The starting design was a helical minibinder of 93 residues, set against a bacterial thiamine-binding protein domain-containing protein.

Target sequence: MPSYRAILPIGDIHPGHNPEEVMDSAVAAVSSIATVEHTDIQILSNVPQIVVRFSLEDDGDAHFVADAMADAVSRVATTGPGRLLLRRGGRWVPR

Starting binder sequence: SLPERQQALSDEAAAVIEAFRQKLEDADTPEDAVEIFLVDYRAFKARFEPRFRALGLGSSVAFMFLAMKLNLRSAYKAKGGDPADLPGVFASV

Computed backbone of the complex, before any changes:
């Protein structure tokens, strides 16, 4: 079963929300479609990145999962352009 | 310059987070991991939160707080602890 990483940059959290809600929104969206393997926060150039690793049997749906995550998170925070990576041969390659 | 000061502060905080992660990995018990977290989280917040906010990086530091909580959760579970114990720990900080 293929493994993916959805990576979503986060700007400002909307008033009345907090980082836990932002992460929960991301995880809930991914878990409704796919199997969540791992969650992480990375900081790149002072911009927080939500990282969700997931597995999905149908490779054709991986971008839909990443888009669903971004849409859910956008309700509670501003977001930058997301990225999708595929696990191949011990590497993470752009999808 | 402002971007250089932002980057230097972020690098300093990242090194502290990495040292914290290593302490959690090296802890013998889930209870030891909680004690490390309580000390290091409070110290990290006192040291970094006002400095990040002064440079316009409030969201970045808020996510670093969350990253520390996620690191504890992962280490606690790996050492045989029940993650259901942790909401009370997080509420105490």
């Amino acid at each position: 079963m293929p493994s993916y990483r959805a990576i979503l940059p986060i700007g400002d959290i909307h008033p009345g929300h907090n980082p836990e809600e932002v992460m929960d929104s991301a995880v809930a969206a991914v878990s409704s479609i796919a199997t969540v393997e791992h969650t992480d926060i990375q900081i790149l150039s002072n911009v927080p990145q939500i990282v969700v690793r997931f597995s999905l049997e149908d490779d054709g749906d991986a971008h839909f999962v990443a888009d669903a995550m971004a849409d859910a998170v956008s309700r509670v925070a501003t977001t930058g352009p997301g990225r999708l990576l595929l696990r191949r041969g011990g590497r993470w390659v752009p999808r | 310059s402002l971007p250089e000061r932002q980057q230097a502060l972020s690098d300093e905080a990242a090194a502290v987070i990495e040292a914290f992660r290593q302490k959690l990995e090296d802890a013998d018990t889930p209870e030891d991991a909680v004690e490390i977290f309580l000390v290091d989280y409070r110290a990290f917040k006192a040291r970094f939160e006002p400095r990040f906010r002064a440079l316009g990086l409030g969201s970045s530091v808020a996510f670093m707080f969350l990253a520390m909580k996620l690191n504890l959760r992962s280490a606690y579970k790996a050492k045989g602890g029940d993650p259901a114990d942790l909401p009370g720990v997080f509420a105490s900080v």

The binder met the target mainly through its third helix. There Phe63 lay among the target's Ile10, Ile13, Pro19, Val22, Ile41, Pro48 and Ile50, while the binder's Ala62, Met64, Leu66 and Leu70 covered adjoining, mostly nonpolar surface. Asn46, in a target loop, was met by the binder's Ser10, Leu57 and Ser60, and the binder's Lys69 formed a salt bridge with the target's Glu20. All structures and changes in binding described here were computed, not measured.

## Alanine at 59

All told, the S59A variant was predicted to bind about as well as the starting design. Ser59, in the third helix, only grazed the target's Gly11, Asp12, Ile13 and Pro48, and alanine still brushed Gly11 and Pro48. The hydroxyl apparently contributed little in this setting. Serine was retained.

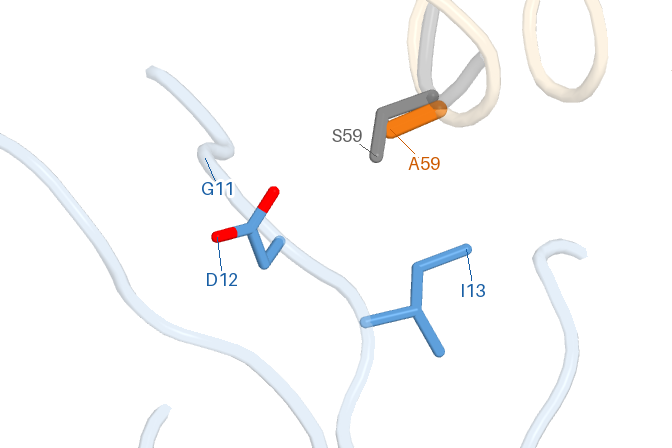
S59A beside the target's Gly11, Asp12 and Ile13, with the old side chain in gray, the new one in orange and target residues in blue. Each close-up shows one of several predicted models, with close polar atoms joined by dashes; the text goes by what most predictions agree on, which may be fewer bonds.

## Leucine at 14

When A14L was modeled, the complex was greatly stabilized. Ala14, in the first helix, had made no lasting contact with the target, whereas leucine reached Ile43 on a target strand. Burying these two branched hydrocarbon side chains against each other probably supplied the gain. This variant became the working design.

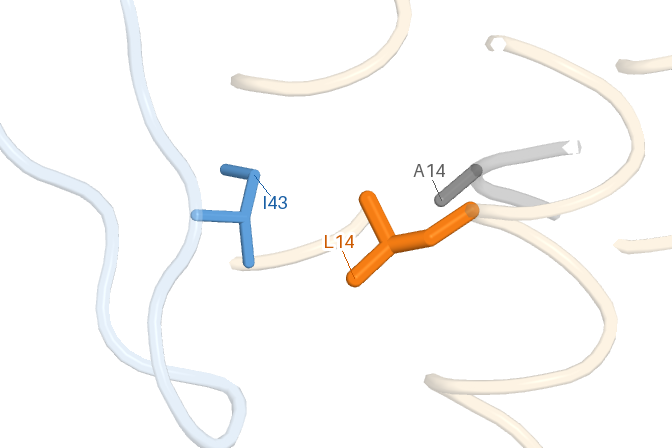
A14L with the target's Ile43.

## Asparagine at 57

The L57N swap compromised predicted affinity. Leu57, in the third helix, had rested against the target's Asn46. Asparagine formed a hydrogen bond to that residue instead, and the binder's Ser60 gained one too. Because polar groups must shed water to pair up, these bonds may have been worth less than the packing they replaced. Leucine stayed.

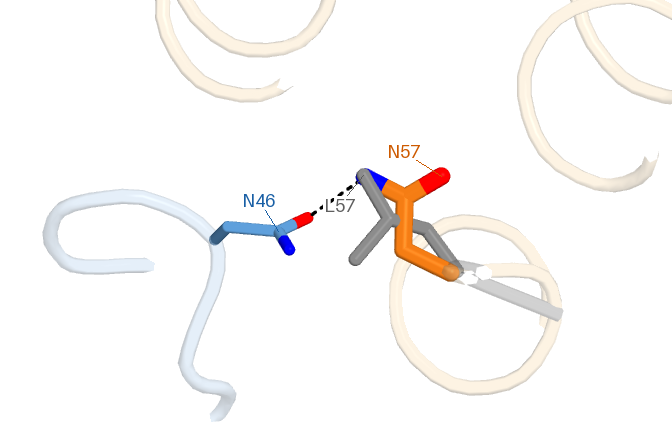
L57N with the target's Asn46.

## Aspartate at 62

The A62D variant was predicted to bind more strongly than the working design. Old and new side chains alike lay against Pro19 in a target helix. Nearby in the binder's third helix, however, Ser59 gained a hydrogen bond to the backbone of the target's Gly11, and Ser60 gained one to the target's Asn46. The benefit may therefore have come from a small change in how the helix sat. The swap was carried forward.

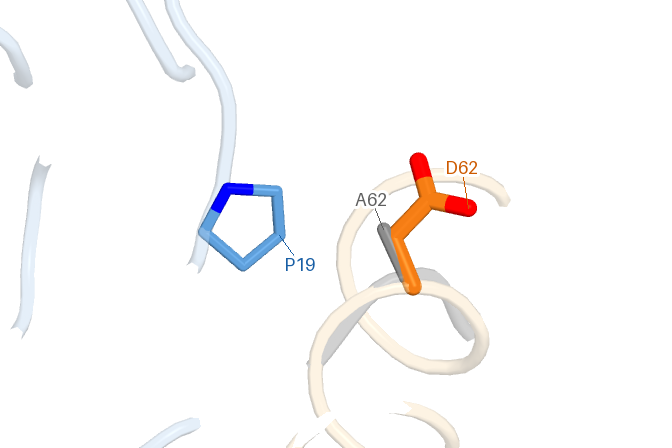
A62D with the target's Pro19.

## Glutamine at 59

Modeling S59Q gave a more stable complex. Serine had bonded to the backbone of the target's Gly11. Glutamine kept that hydrogen bond, added another to the backbone of Ile13 and also packed against Ile13. Its greater length seems to have let it engage more of this target loop, and it joined the working design.

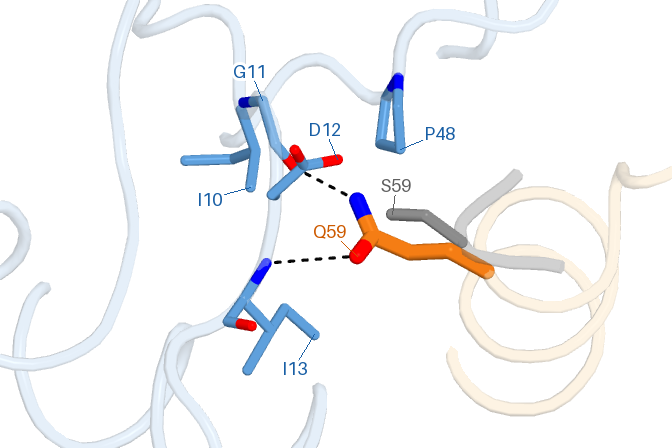
S59Q with the target's Ile10, Gly11, Asp12, Ile13 and Pro48.

## Asparagine at 60

The S60N swap left predicted affinity about where it was. Ser60 had both touched and hydrogen-bonded to the target's Asn46, while asparagine bonded to that residue's backbone and leaned on the target's Pro48. The binder's Gln7 gained a bond to Asn46, but its Gln6 and Leu57 lost their contacts there, and its Phe63 drew away from the target's Val22. Gains and losses plausibly canceled, and the swap was not kept.

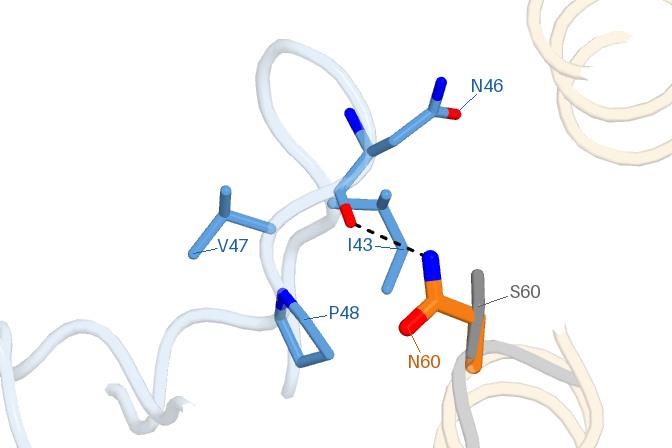
S60N with the target's Ile43, Asn46, Val47 and Pro48.

## Valine at 60

On balance, the S60V variant was expected to bind more strongly. Valine gave up serine's hydrogen bond to the target's Asn46, and the backbone bond between the binder's Gln6 and that residue also disappeared. In exchange, valine packed against the target's Ile43 as well as Asn46. Compact nonpolar contact appeared to be worth more here than the lost bonds, and valine was adopted.

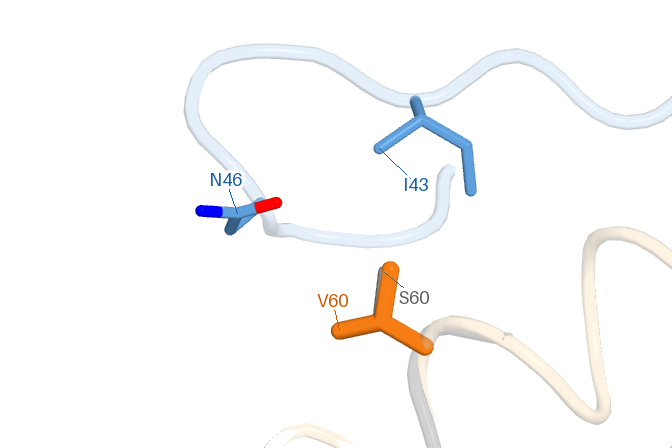
S60V with the target's Ile43 and Asn46.

## Lysine at 6

When Q6K was modeled, the complex was essentially unaffected. In the working design, Gln6 of the first helix only skimmed the target's Asn46, and lysine did the same. The added charge had no evident partner, and glutamine remained.

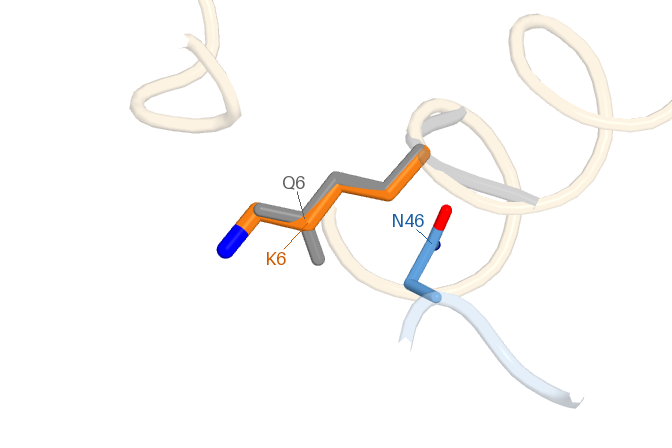
Q6K with the target's Asn46.

## Aspartate at 63

The F63D swap severely compromised predicted affinity. Phe63 had nestled among the target's Ile10, Ile13, Pro19, Val22, Ile41 and Pro48. With aspartate the binder could not be placed reliably on the target, so no new contacts could be assigned. A short, charged side chain would presumably leave this hydrophobic pocket unfilled and be costly to bury. The swap was rejected.

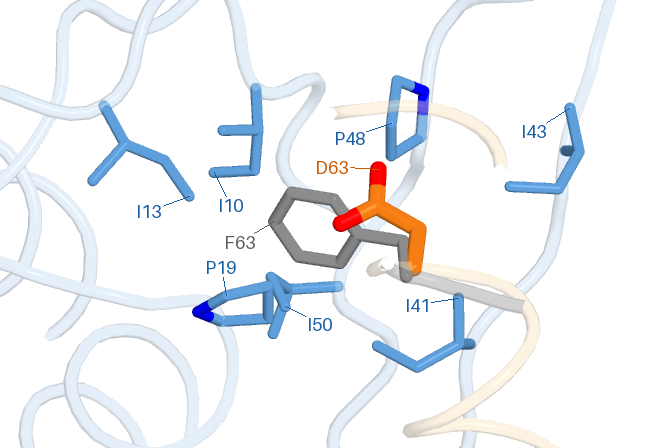
F63D laid onto the working design's pose, with the target's Ile10, Ile13, Pro19, Ile41, Ile43, Pro48 and Ile50.

## Leucine at 63

All told, the F63L variant was predicted to bind far more weakly. Leucine still touched the target's Ile10, Pro19, Ile41 and Pro48 but missed Ile13 and Val22. The binder's Leu57 and Val60 also lost their packing on the target, and a new hydrogen bond from its Ser74 to the target's His38 did not compensate. Nonpolar character alone was apparently insufficient without the ring's size and shape, so Phe63 was kept.

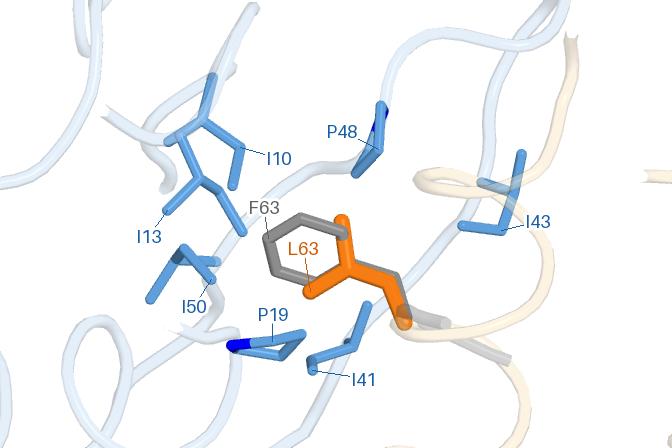
F63L with the target's Ile10, Ile13, Pro19, Ile41, Ile43, Pro48 and Ile50.

## Tryptophan at 66

With L66W, the modeled complex was strongly destabilized. Leu66, about a helical turn beyond Phe63, had bridged the target's Pro19 and Ile41. Tryptophan held on to Ile41 but left Pro19 for Glu20 and Met23. The bulky indole may have been unable to occupy leucine's niche, touching other surface without fitting it as well. The working design kept leucine.

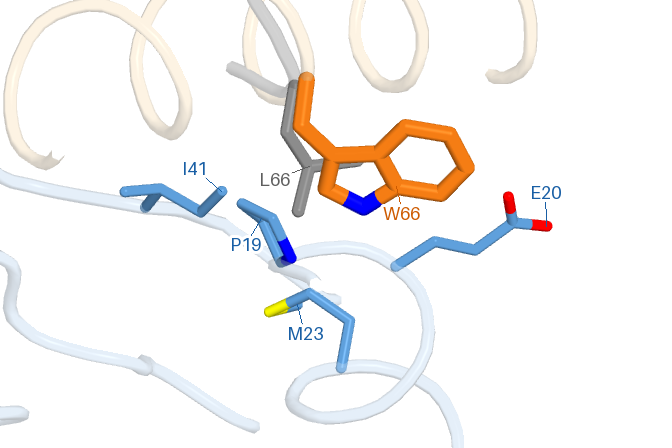
L66W with the target's Pro19, Glu20, Met23 and Ile41.

## Methionine at 59

The Q59M swap spared predicted affinity without improving it. Methionine could not make glutamine's hydrogen bonds to the backbone of the target's Gly11 and Ile13, but it lay along Gly11, Asp12, Ile13 and Pro48. This suggested that a side chain long enough to reach across the loop could serve through either polar bonds or packing. Glutamine was retained.

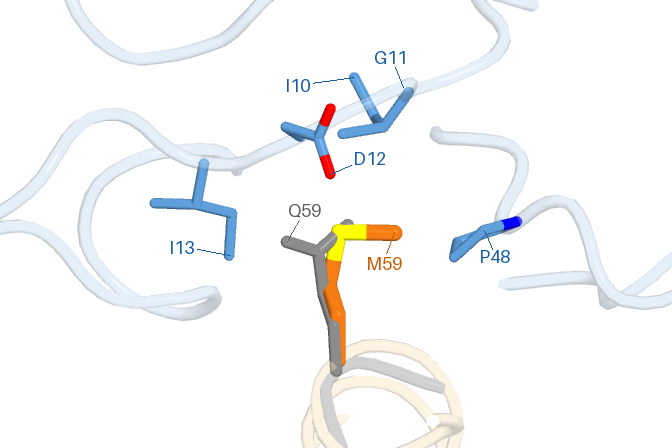
Q59M with the target's Ile10, Gly11, Asp12, Ile13 and Pro48.

## Tryptophan at 60

The V60W variant was computed to bind much more weakly. Valine had fitted against the target's Ile43 and Asn46, whereas tryptophan touched only Ile43. The binder's Leu57 also parted from Asn46, although its Gln7 gained a hydrogen bond there. The large ring probably crowded a site with room for only serine, asparagine or valine among the residues tried. Valine stayed.

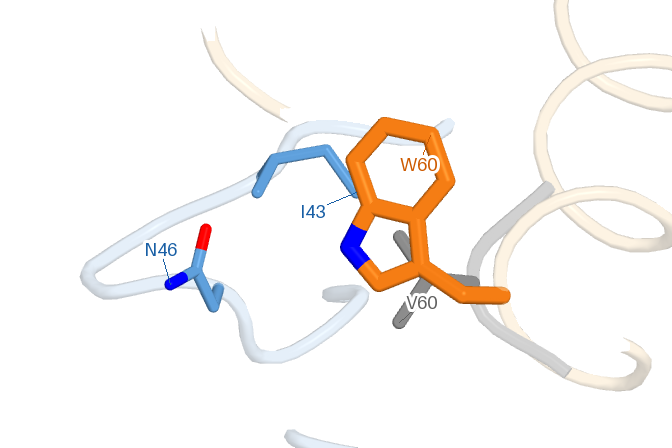
V60W with the target's Ile43 and Asn46.

## Lysine at 21

When R21K was modeled, the stability of the complex hardly changed. Arg21, in the first helix, had formed a salt bridge with the target's Asp40, and lysine found no persistent partner. The bridge seemingly added little, as is common for ion pairs that compete with water. The swap was set aside.

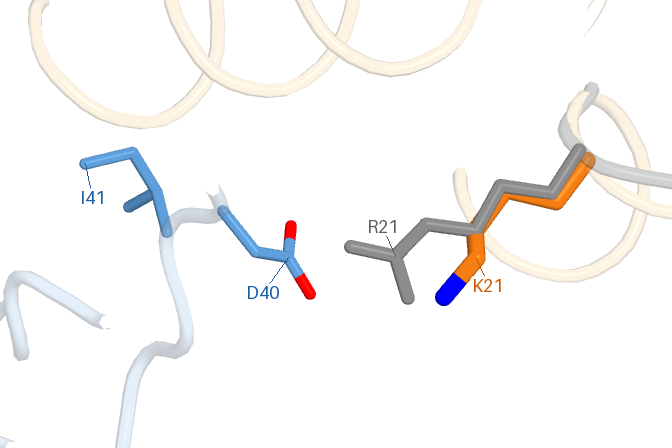
R21K with the target's Asp40 and Ile41.

## Isoleucine at 52

The F52I swap made no appreciable difference to predicted affinity. Neither side chain at this position in the second helix kept up any contact with the target. The salt bridge from the binder's Arg21 to the target's Asp40 lapsed, for reasons the contacts did not reveal, and again at no apparent cost. Phenylalanine remained.

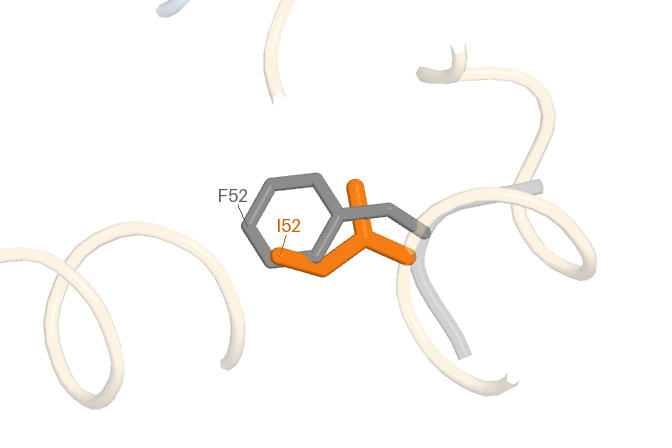
F52I, with no target residue near enough to be drawn.

## Glutamine at 10

Overall, the S10Q variant was predicted to bind far more weakly. Ser10, in the first helix, had formed a hydrogen bond to the target's Asn46. Glutamine bonded to that residue's backbone and packed against both it and the target's Ile43. These contacts did not explain the loss, though the longer side chain may have been cramped. Serine was kept.

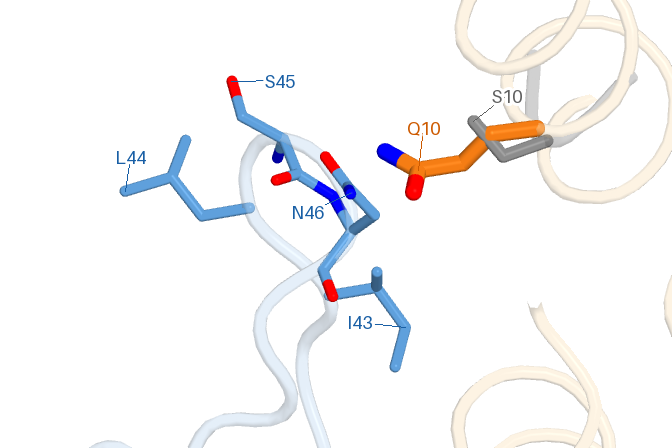
S10Q with the target's Ile43, Leu44, Ser45 and Asn46.

## The resulting design

The best design of the series carried A14L, S59Q, S60V and A62D, and it was predicted to bind far more strongly than the starting design, through a confidently modeled interface.

Final binder sequence: SLPERQQALSDEALAVIEAFRQKLEDADTPEDAVEIFLVDYRAFKARFEPRFRALGLGQVVDFMFLAMKLNLRSAYKAKGGDPADLPGVFASV

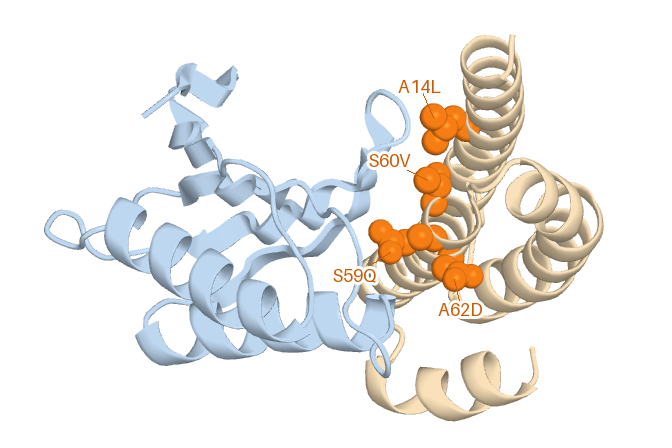
The whole final complex, with the target in pale blue, the binder in pale orange and the side chains that differ from the start as orange spheres.

The predictions favored a closely fitted hydrophobic interface centered on the binder's Phe63, whose ring occupied the pocket formed by the target's Ile10, Ile13, Pro19, Val22, Ile41 and Pro48. Beside it, they favored leucine at binder position 66 against the target's Pro19 and Ile41, and leucine at 14 with a compact valine at 60 against the target's Ile43. The target's Asn46 was best met by a small serine at 10 and by nonpolar packing from 57 and 60. The target loop from Gly11 to Ile13 suited a long side chain at 59, either glutamine or methionine, and aspartate was preferred to alanine at 62, perhaps indirectly. Binder positions 6, 21 and 52 tolerated the swaps tried.

The predictions weighed against a smaller or charged residue at 63, tryptophan at 60 or 66, glutamine at 10 and asparagine at 57. On this surface they favored side chains sized to the available space, and an added hydrogen bond or extra bulk was no assurance of stronger predicted binding.